Biochemist: Which surface of the target, a DUF4180 domain-containing protein from Eubacteriales, does this nanobody cover?

The target sequence is: MKHKILESKDKTKVVRIEDESIVISDEQSFLDLFMTIAYETGENKFIISKDNLTEEFFHLSNKIAGNILQKLINYKMKLAIIGDFSNHESNALNAFIYECNQGNDIFFVESEIEALNRLSNS

The starting binder is: QVQLVESGGGLVQPGGSLRLSCAASGFTFSDSFMIWVRQAPGKGPEWIAMIDPDDDTVRDDSTKGRFTISRDNAKNTLYLQMTSLKPEDTALYYCARKDLKTGKFKYRGPGTQVTVSS

Backbone model:
Amino acid sequence: MKHKILESKDKTKVVRIEDESIVISDEQSFLDLFMTIAYETGENKFIISKDNLTEEFFHLSNKIAGNILQKLINYKMKLAIIGDFSNHESNALNAFIYECNQGNDIFFVESEIEALNRLSNS
Amino acid sequence: QVQLVESGGGLVQPGGSLRLSCAASGFTFSDSFMIWVRQAPGKGPEWIAMIDPDDDTVRDDSTKGRFTISRDNAKNTLYLQMTSLKPEDTALYYCARKDLKTGKFKYRGPGTQVTVSS
Repeated sequence: MKHKILESKDKTKVVRIEDESIVISDEQSFLDLFMTIAYETGENKFIISKDNLTEEFFHLSNKIAGNILQKLINYKMKLAIIGDFSNHESNALNAFIYECNQGNDIFFVESEIEALNRLSNS
Repeated sequence: QVQLVESGGGLVQPGGSLRLSCAASGFTFSDSFMIWVRQAPGKGPEWIAMIDPDDDTVRDDSTKGRFTISRDNAKNTLYLQMTSLKPEDTALYYCARKDLKTGKFKYRGPGTQVTVSS
């Protein structure tokens, strides 16, 4: 899959996935992607675009986002998602995004620079 | 020193079975997160299965339940039981260990070749 390695000023390596054909629709597609790229690169910190996630990820009642977060924690992986998260109608989704951004495992950010900064501090 | 060595590969007919082994040393095996990965010629690696320190397992859906990961902590050995083998399963099969301090796959074996002849 198409990706590049980014390195922060503190020498933290982060994998930016740049493959528009990648679709994460559920926990299984998440595992298939991230276990493969983690093995291939030897890294545990990743950046994807919001566009790689299906809309179902953002419907919290289907538990996709929560299950993926638990897998990140269990498998010692970190993820930043780049996109526009400023205009959501769901109070529950806004609260979930806020709580994740206060944690150390998954981040919802608006730029690659911010993603790299958050992941290097995680 | 951490060492992983795969074995049990070989030439097998379609519909056959193999059990791959991964002999492990130089770390606490029972506390390890382990995976099997395969790589066919000219293709990227493909994750197959994983087992965590609590012996919980997850498998890739592409094998449709034909492959089972397990381990024997007394023998420091990881296993992949493969059944109903198909020509598309022809690949080099690797075990790998995730370092739980860093969260990275730092250790992998040299692989064992599985060839399924049609």

Structural biologist: A mostly helical face, with target Leu31, Met35, Tyr39 and Tyr75 offering hydrophobic surface and target Glu43, Asn44 and Lys76 adding polar groups from loops. Numbering is sequential along each chain, not by an antibody scheme. All the structures and outcomes here are computed, not measured.

Biochemist: What does F33G/G103E do to the binder?

Structural biologist: It is strongly disfavored by the calculation. Phe33 in CDR1 originally rests against target Tyr75, while Gly103 in CDR3 grazes target Asn44, Tyr75 and Lys76. The variant cannot be placed reliably. Losing the aromatic ring may be costly, but the mutations are not separated. The start remains the incumbent.

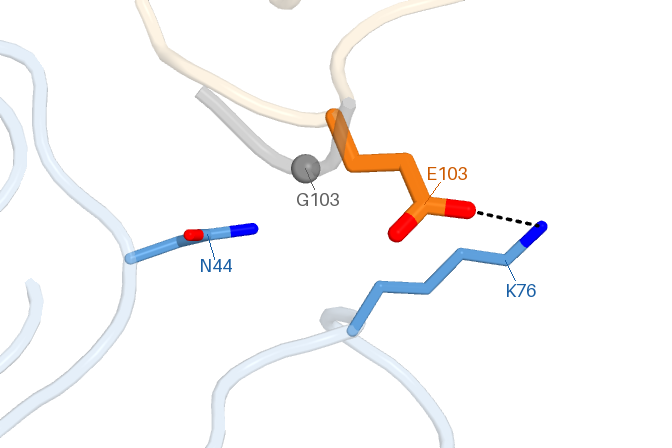
G103E is shown near target Asn44 and Lys76, with the old residue gray, the new one orange and the target blue. Dashes in these pictures mark polar contacts in a single prediction; the discussion ignores those that don't recur across predictions.

Biochemist: And G103E/K106D?

Structural biologist: Predicted affinity decreases sharply, and no dependable binding mode emerges. Both mutations make CDR3 more negative, but Lys106 has no consistent target contact and Gly103 only faint ones, so the contacts leave this unexplained.

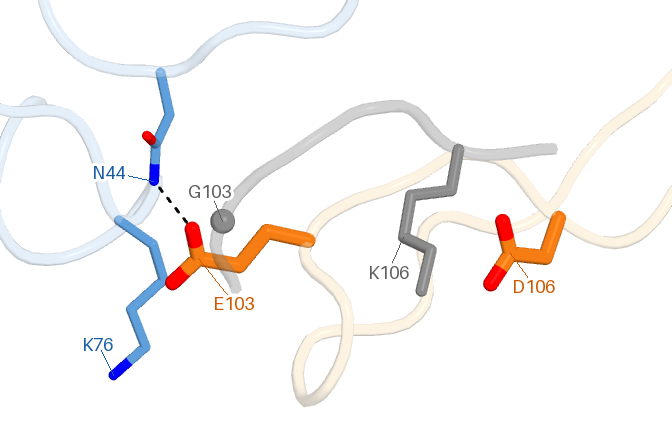
G103E/K106D is shown with target Asn44 and Lys76.

Biochemist: What about R59N/G103E?

Structural biologist: The predicted effect is positive, making this the incumbent. In CDR2, Arg59 only brushes target Gln28, whereas Asn59 forms a backbone hydrogen bond with it. Glu103 gains a backbone hydrogen bond to target Asn44 and lies against target Lys76, whose charge may suit an acid. Either mutation could be responsible.

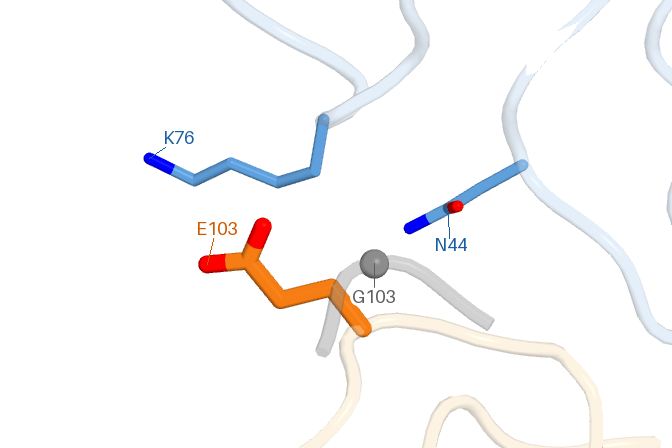
G103E appears beside target Asn44 and Lys76.

Biochemist: How does T102S/F105D compare with that?

Structural biologist: It is expected to hurt badly. Thr102's backbone hydrogen bond to target Asn44 disappears, as does Phe105's packing against target Ala38 and Tyr39. The binder sits differently, and neither new CDR3 residue holds a contact. Aspartate is probably a poor substitute for a ring on that nonpolar patch.

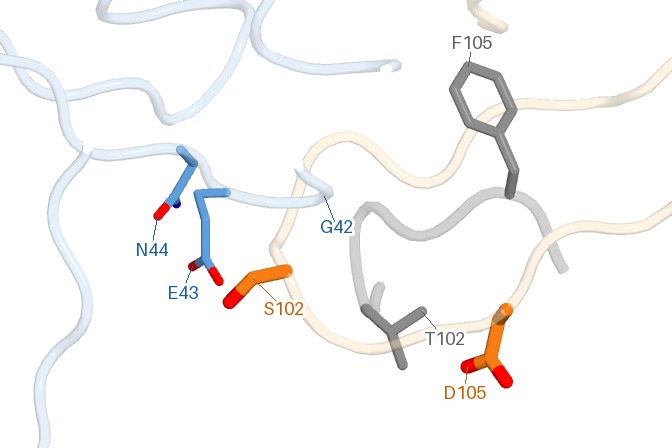
T102S/F105D is shown with target Gly42, Glu43 and Asn44, the old binder superposed on the new pose.

Biochemist: What happens with A96F/K104T?

Structural biologist: It is computed to be very unfavorable. In the incumbent, Ala96 sits against target Tyr39 and Lys104 forms a salt bridge with target Glu43. Phenylalanine may crowd the tyrosine, and threonine cannot supply the charge, though the variant's placement is too uncertain to confirm either explanation.

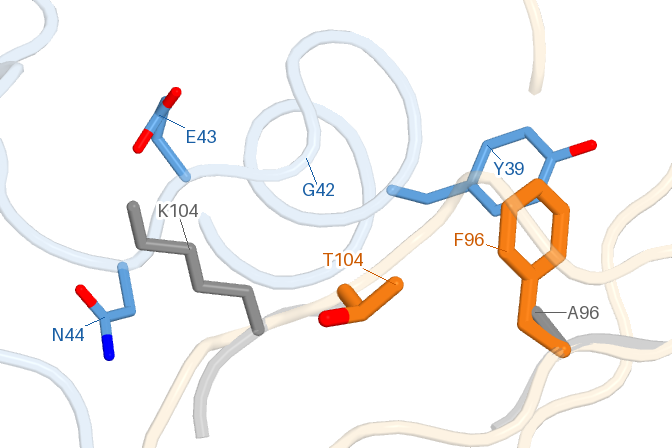
A96F/K104T is overlaid on the earlier pose, with target Tyr39, Gly42, Glu43 and Asn44.

Biochemist: And M50Y/K98G?

Structural biologist: The predicted effect is strongly negative, with no trustworthy complex. Met50 in CDR2 normally nestles against target Met35 and Tyr75, and Lys98 in CDR3 hydrogen-bonds to that tyrosine's backbone. A rigid ring may fit worse than flexible methionine, while glycine removes the donor side chain.

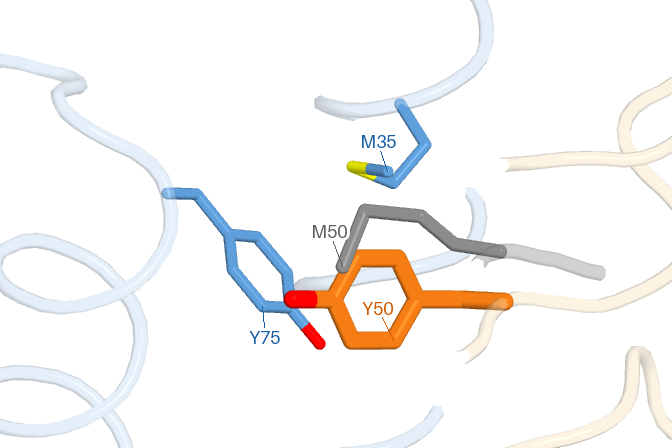
M50Y is drawn with target Met35 and Tyr75.

Biochemist: How does K98L/E103K fare?

Structural biologist: The calculation heavily disfavors it and leaves its position unresolved. Leucine cannot reproduce Lys98's hydrogen bond to target Tyr75, and Lys103 would bring positive charge near target Lys76. Both are plausible costs.

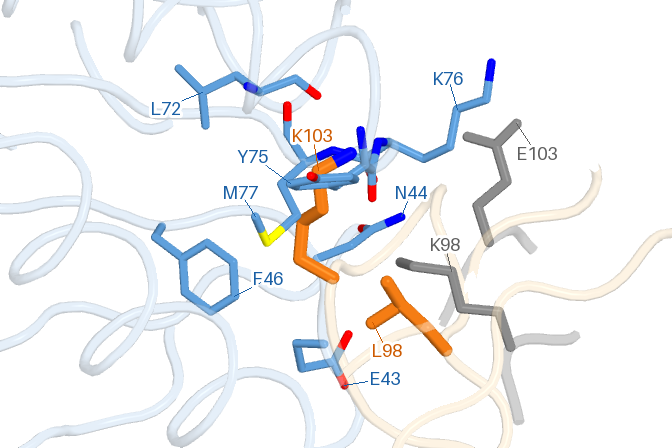
K98L/E103K is overlaid on the earlier pose, among target residues including Asn44, Tyr75 and Lys76.

Biochemist: What about L100N/K106D?

Structural biologist: Predicted affinity increases, and both mutations carry forward. Neither CDR3 position steadily contacts the target before or after, so the contacts offer no explanation. Asp106 with Glu103 is disfavored in the starting background, which suggests that the surrounding sequence matters.

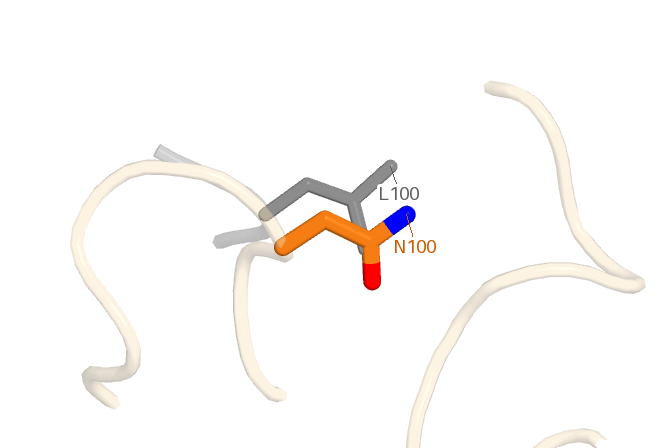
L100N is shown with no target residue near enough to draw.

Biochemist: And I35M/E103D?

Structural biologist: This pair is expected to help and joins the incumbent. In CDR1, Ile35 touches target Tyr39, whereas the binder's new Met35 meets target Met35, perhaps because an unbranched chain reaches farther. Asp103 keeps glutamate's contacts with target Asn44 and Lys76. Elsewhere, binder Trp47 gains a hydrogen bond to target Asp32, and binder Val58 meets target Tyr75. Neither mutation can take sole credit.

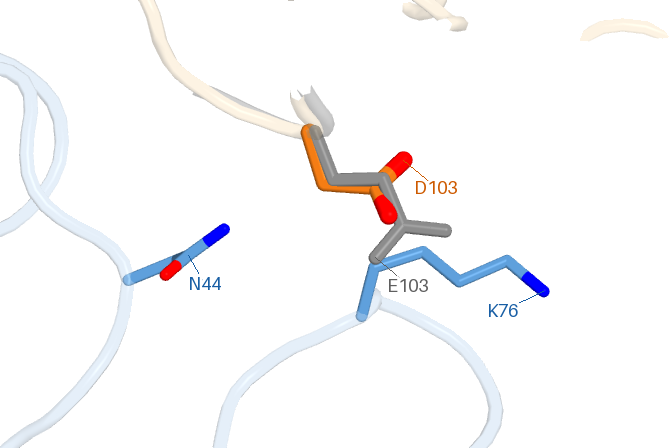
E103D appears with target Asn44 and Lys76.

Biochemist: What does F33S/K98Q do?

Structural biologist: It is computed to be unfavorable. Gln98 preserves the hydrogen bond to target Tyr75's backbone, but Ser33 gives up the ring's packing against target Tyr75 and Lys76. Framework hydrogen bonds to target Gln28 and Asp32 also go. The missing ring is a likely cause, although lysine's charge could matter too.

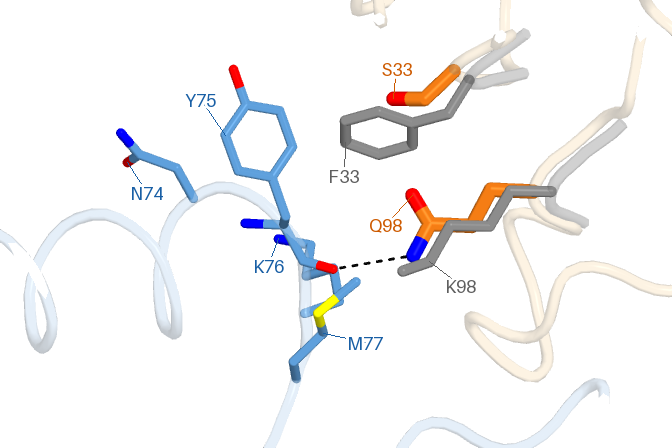
F33S/K98Q is drawn with target Asn74, Tyr75, Lys76 and Met77.

Biochemist: How about M50L/K98E?

Structural biologist: Predicted affinity decreases greatly. Leu50 retains methionine's contacts with target Met35 and Tyr75, but Glu98 loses the hydrogen bond and merely skims target Tyr75 and Lys76. A carboxylate cannot donate to a backbone carbonyl, which may explain the drop despite a new salt bridge between binder Asp103 and target Lys76.

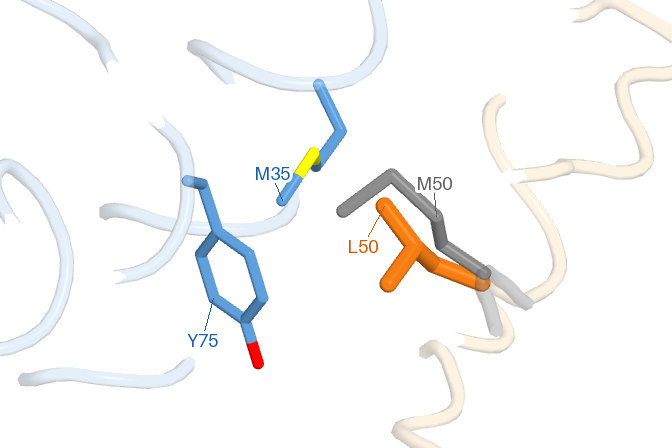
M50L appears beside target Met35 and Tyr75.

Biochemist: And M35I/K98G?

Structural biologist: It is expected to hurt severely, and its docking is uncertain. Restoring isoleucine removes the methionine that reaches target Met35, while glycine deletes the side chain that bonds to target Tyr75. Both losses may contribute.

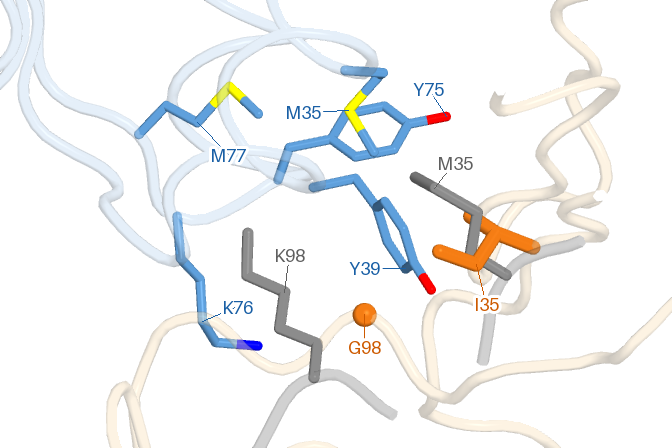
M35I/K98G is shown with target Met35, Tyr39, Tyr75, Lys76 and Met77.

Biochemist: What comes of V58W/K98E?

Structural biologist: A large negative effect is predicted, without a reliable arrangement of the partners. Val58 in CDR2 lies against target Tyr75, where tryptophan may be too bulky, and Glu98 again lacks a side-chain donor for that residue's backbone.

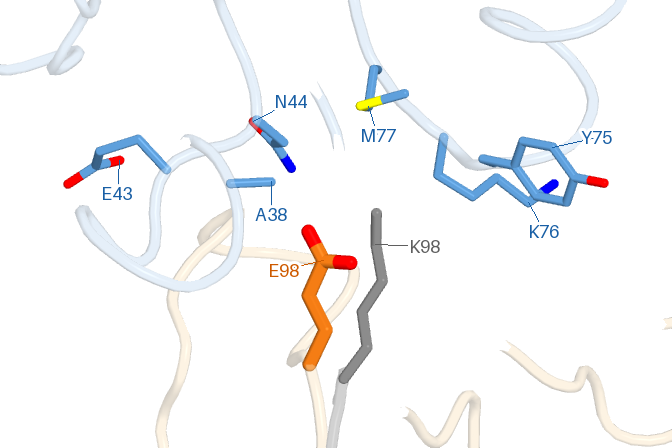
K98E is overlaid on the earlier pose, near target residues including Tyr75, Lys76 and Met77.

Biochemist: What about F33W/V58L?

Structural biologist: The calculation strongly disfavors it. Both larger residues still reach target Tyr75, with Trp33 trading target Lys76 for Asn74 and Leu58 adding target Leu31. However, binder Met35 shifts from target Met35 to Tyr39, and binder Trp47 loses its backbone hydrogen bond to target Thr36. Extra bulk may disturb the neighboring fit.

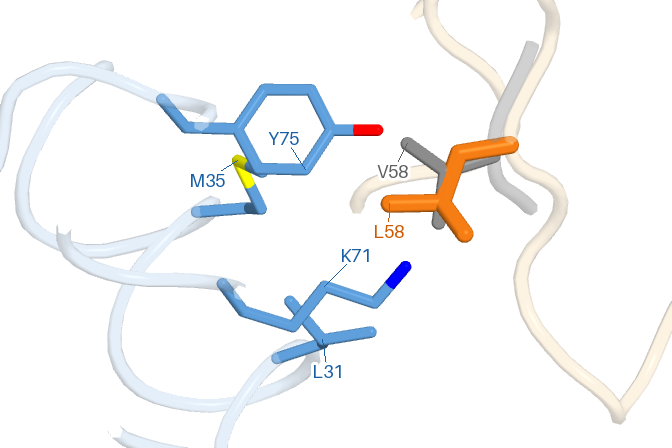
V58L is drawn with target Leu31, Met35, Lys71 and Tyr75.

Biochemist: And N59D/D103Q?

Structural biologist: Predicted affinity decreases. Gln103 maintains the contacts with target Asn44 and Lys76, but Asp59 loses the backbone hydrogen bond to target Gln28, and framework bonds to target Gln28, Asp32 and Thr36 vanish. Another acid beside binder Asp60 and Asp61, already near target Asp32, may add repulsion.

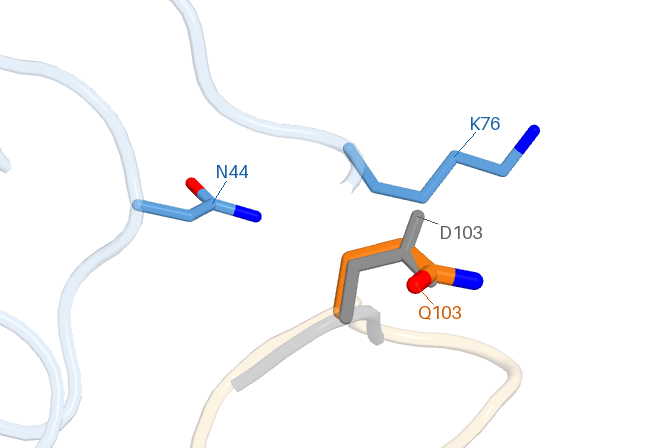
D103Q appears with target Asn44 and Lys76.

Biochemist: How does A96L/K98L fare?

Structural biologist: It is computed to be highly unfavorable, with no credible binding geometry. Leu96 may overfill alanine's space beside target Tyr39, and Leu98 has no polar tip to bond with target Tyr75's backbone.

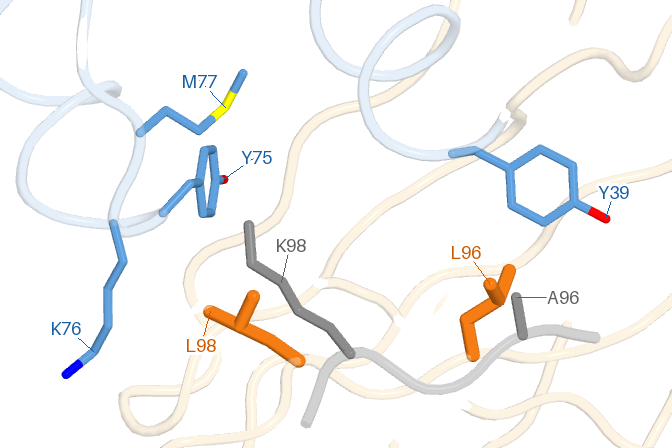
A96L/K98L is shown with target Tyr39, Tyr75, Lys76 and Met77.

Biochemist: And F33L/M35G?

Structural biologist: That is expected to hurt greatly, and the binder's placement is again unclear. In the incumbent, Phe33 covers target Tyr75 and Lys76, and binder Met35 meets target Met35. Shrinking both probably strips useful packing from CDR1.

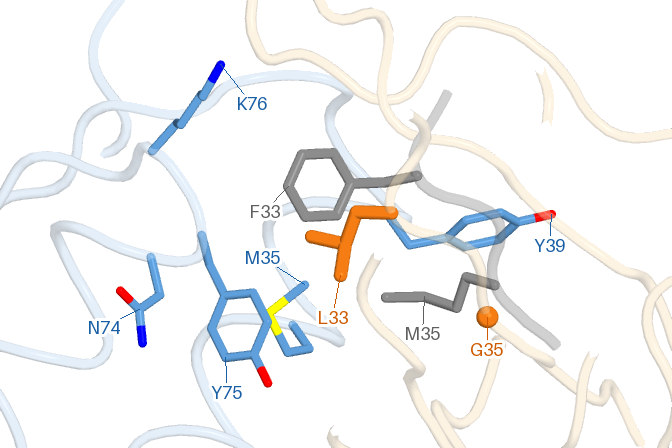
F33L/M35G is drawn with target Met35, Tyr39, Asn74, Tyr75 and Lys76.

Biochemist: Which design ranks highest overall?

Structural biologist: The incumbent carrying I35M/R59N/L100N/G103D/K106D relative to the start. The calculation favors it over the start by a wide margin and models its interface confidently.

Its sequence is: QVQLVESGGGLVQPGGSLRLSCAASGFTFSDSFMMWVRQAPGKGPEWIAMIDPDDDTVNDDSTKGRFTISRDNAKNTLYLQMTSLKPEDTALYYCARKDNKTDKFDYRGPGTQVTVSS

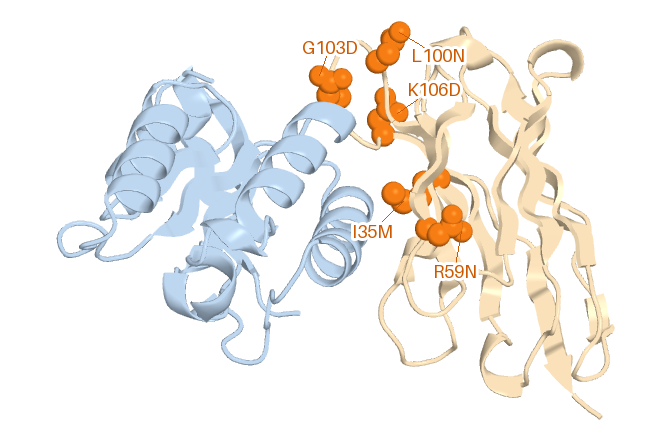
The whole complex shows the target in pale blue and the binder in pale orange, with side chains that differ from the start as orange spheres.

Biochemist: So what does this target want from a binder?

Structural biologist: The predictions favor closely fitted hydrophobic side chains: binder Phe33, Met50 and Val58 around target Tyr75, binder Met35 and Trp47 against target Met35, and a small Ala96 and aromatic Phe105 beside target Tyr39. Framework Val37, Pro45 and Arg108 also surround Tyr39 on the target, though no variant tests them or binder Trp47.

Among polar contacts, they favor a donor at binder position 98, preferably lysine, for target Tyr75's backbone, neutral Asn59 by target Gln28, and Lys104 opposite target Glu43. Binder Thr102 and an acidic residue at 103 make backbone hydrogen bonds to target Asn44, with the acid beside target Lys76.

They disfavor variants that enlarge binder positions 58 or 96, replace Phe33, Met50 or Phe105, remove the donor at 98, or add an acid at 59. Because the mutations come in pairs, each single-position preference remains an inference.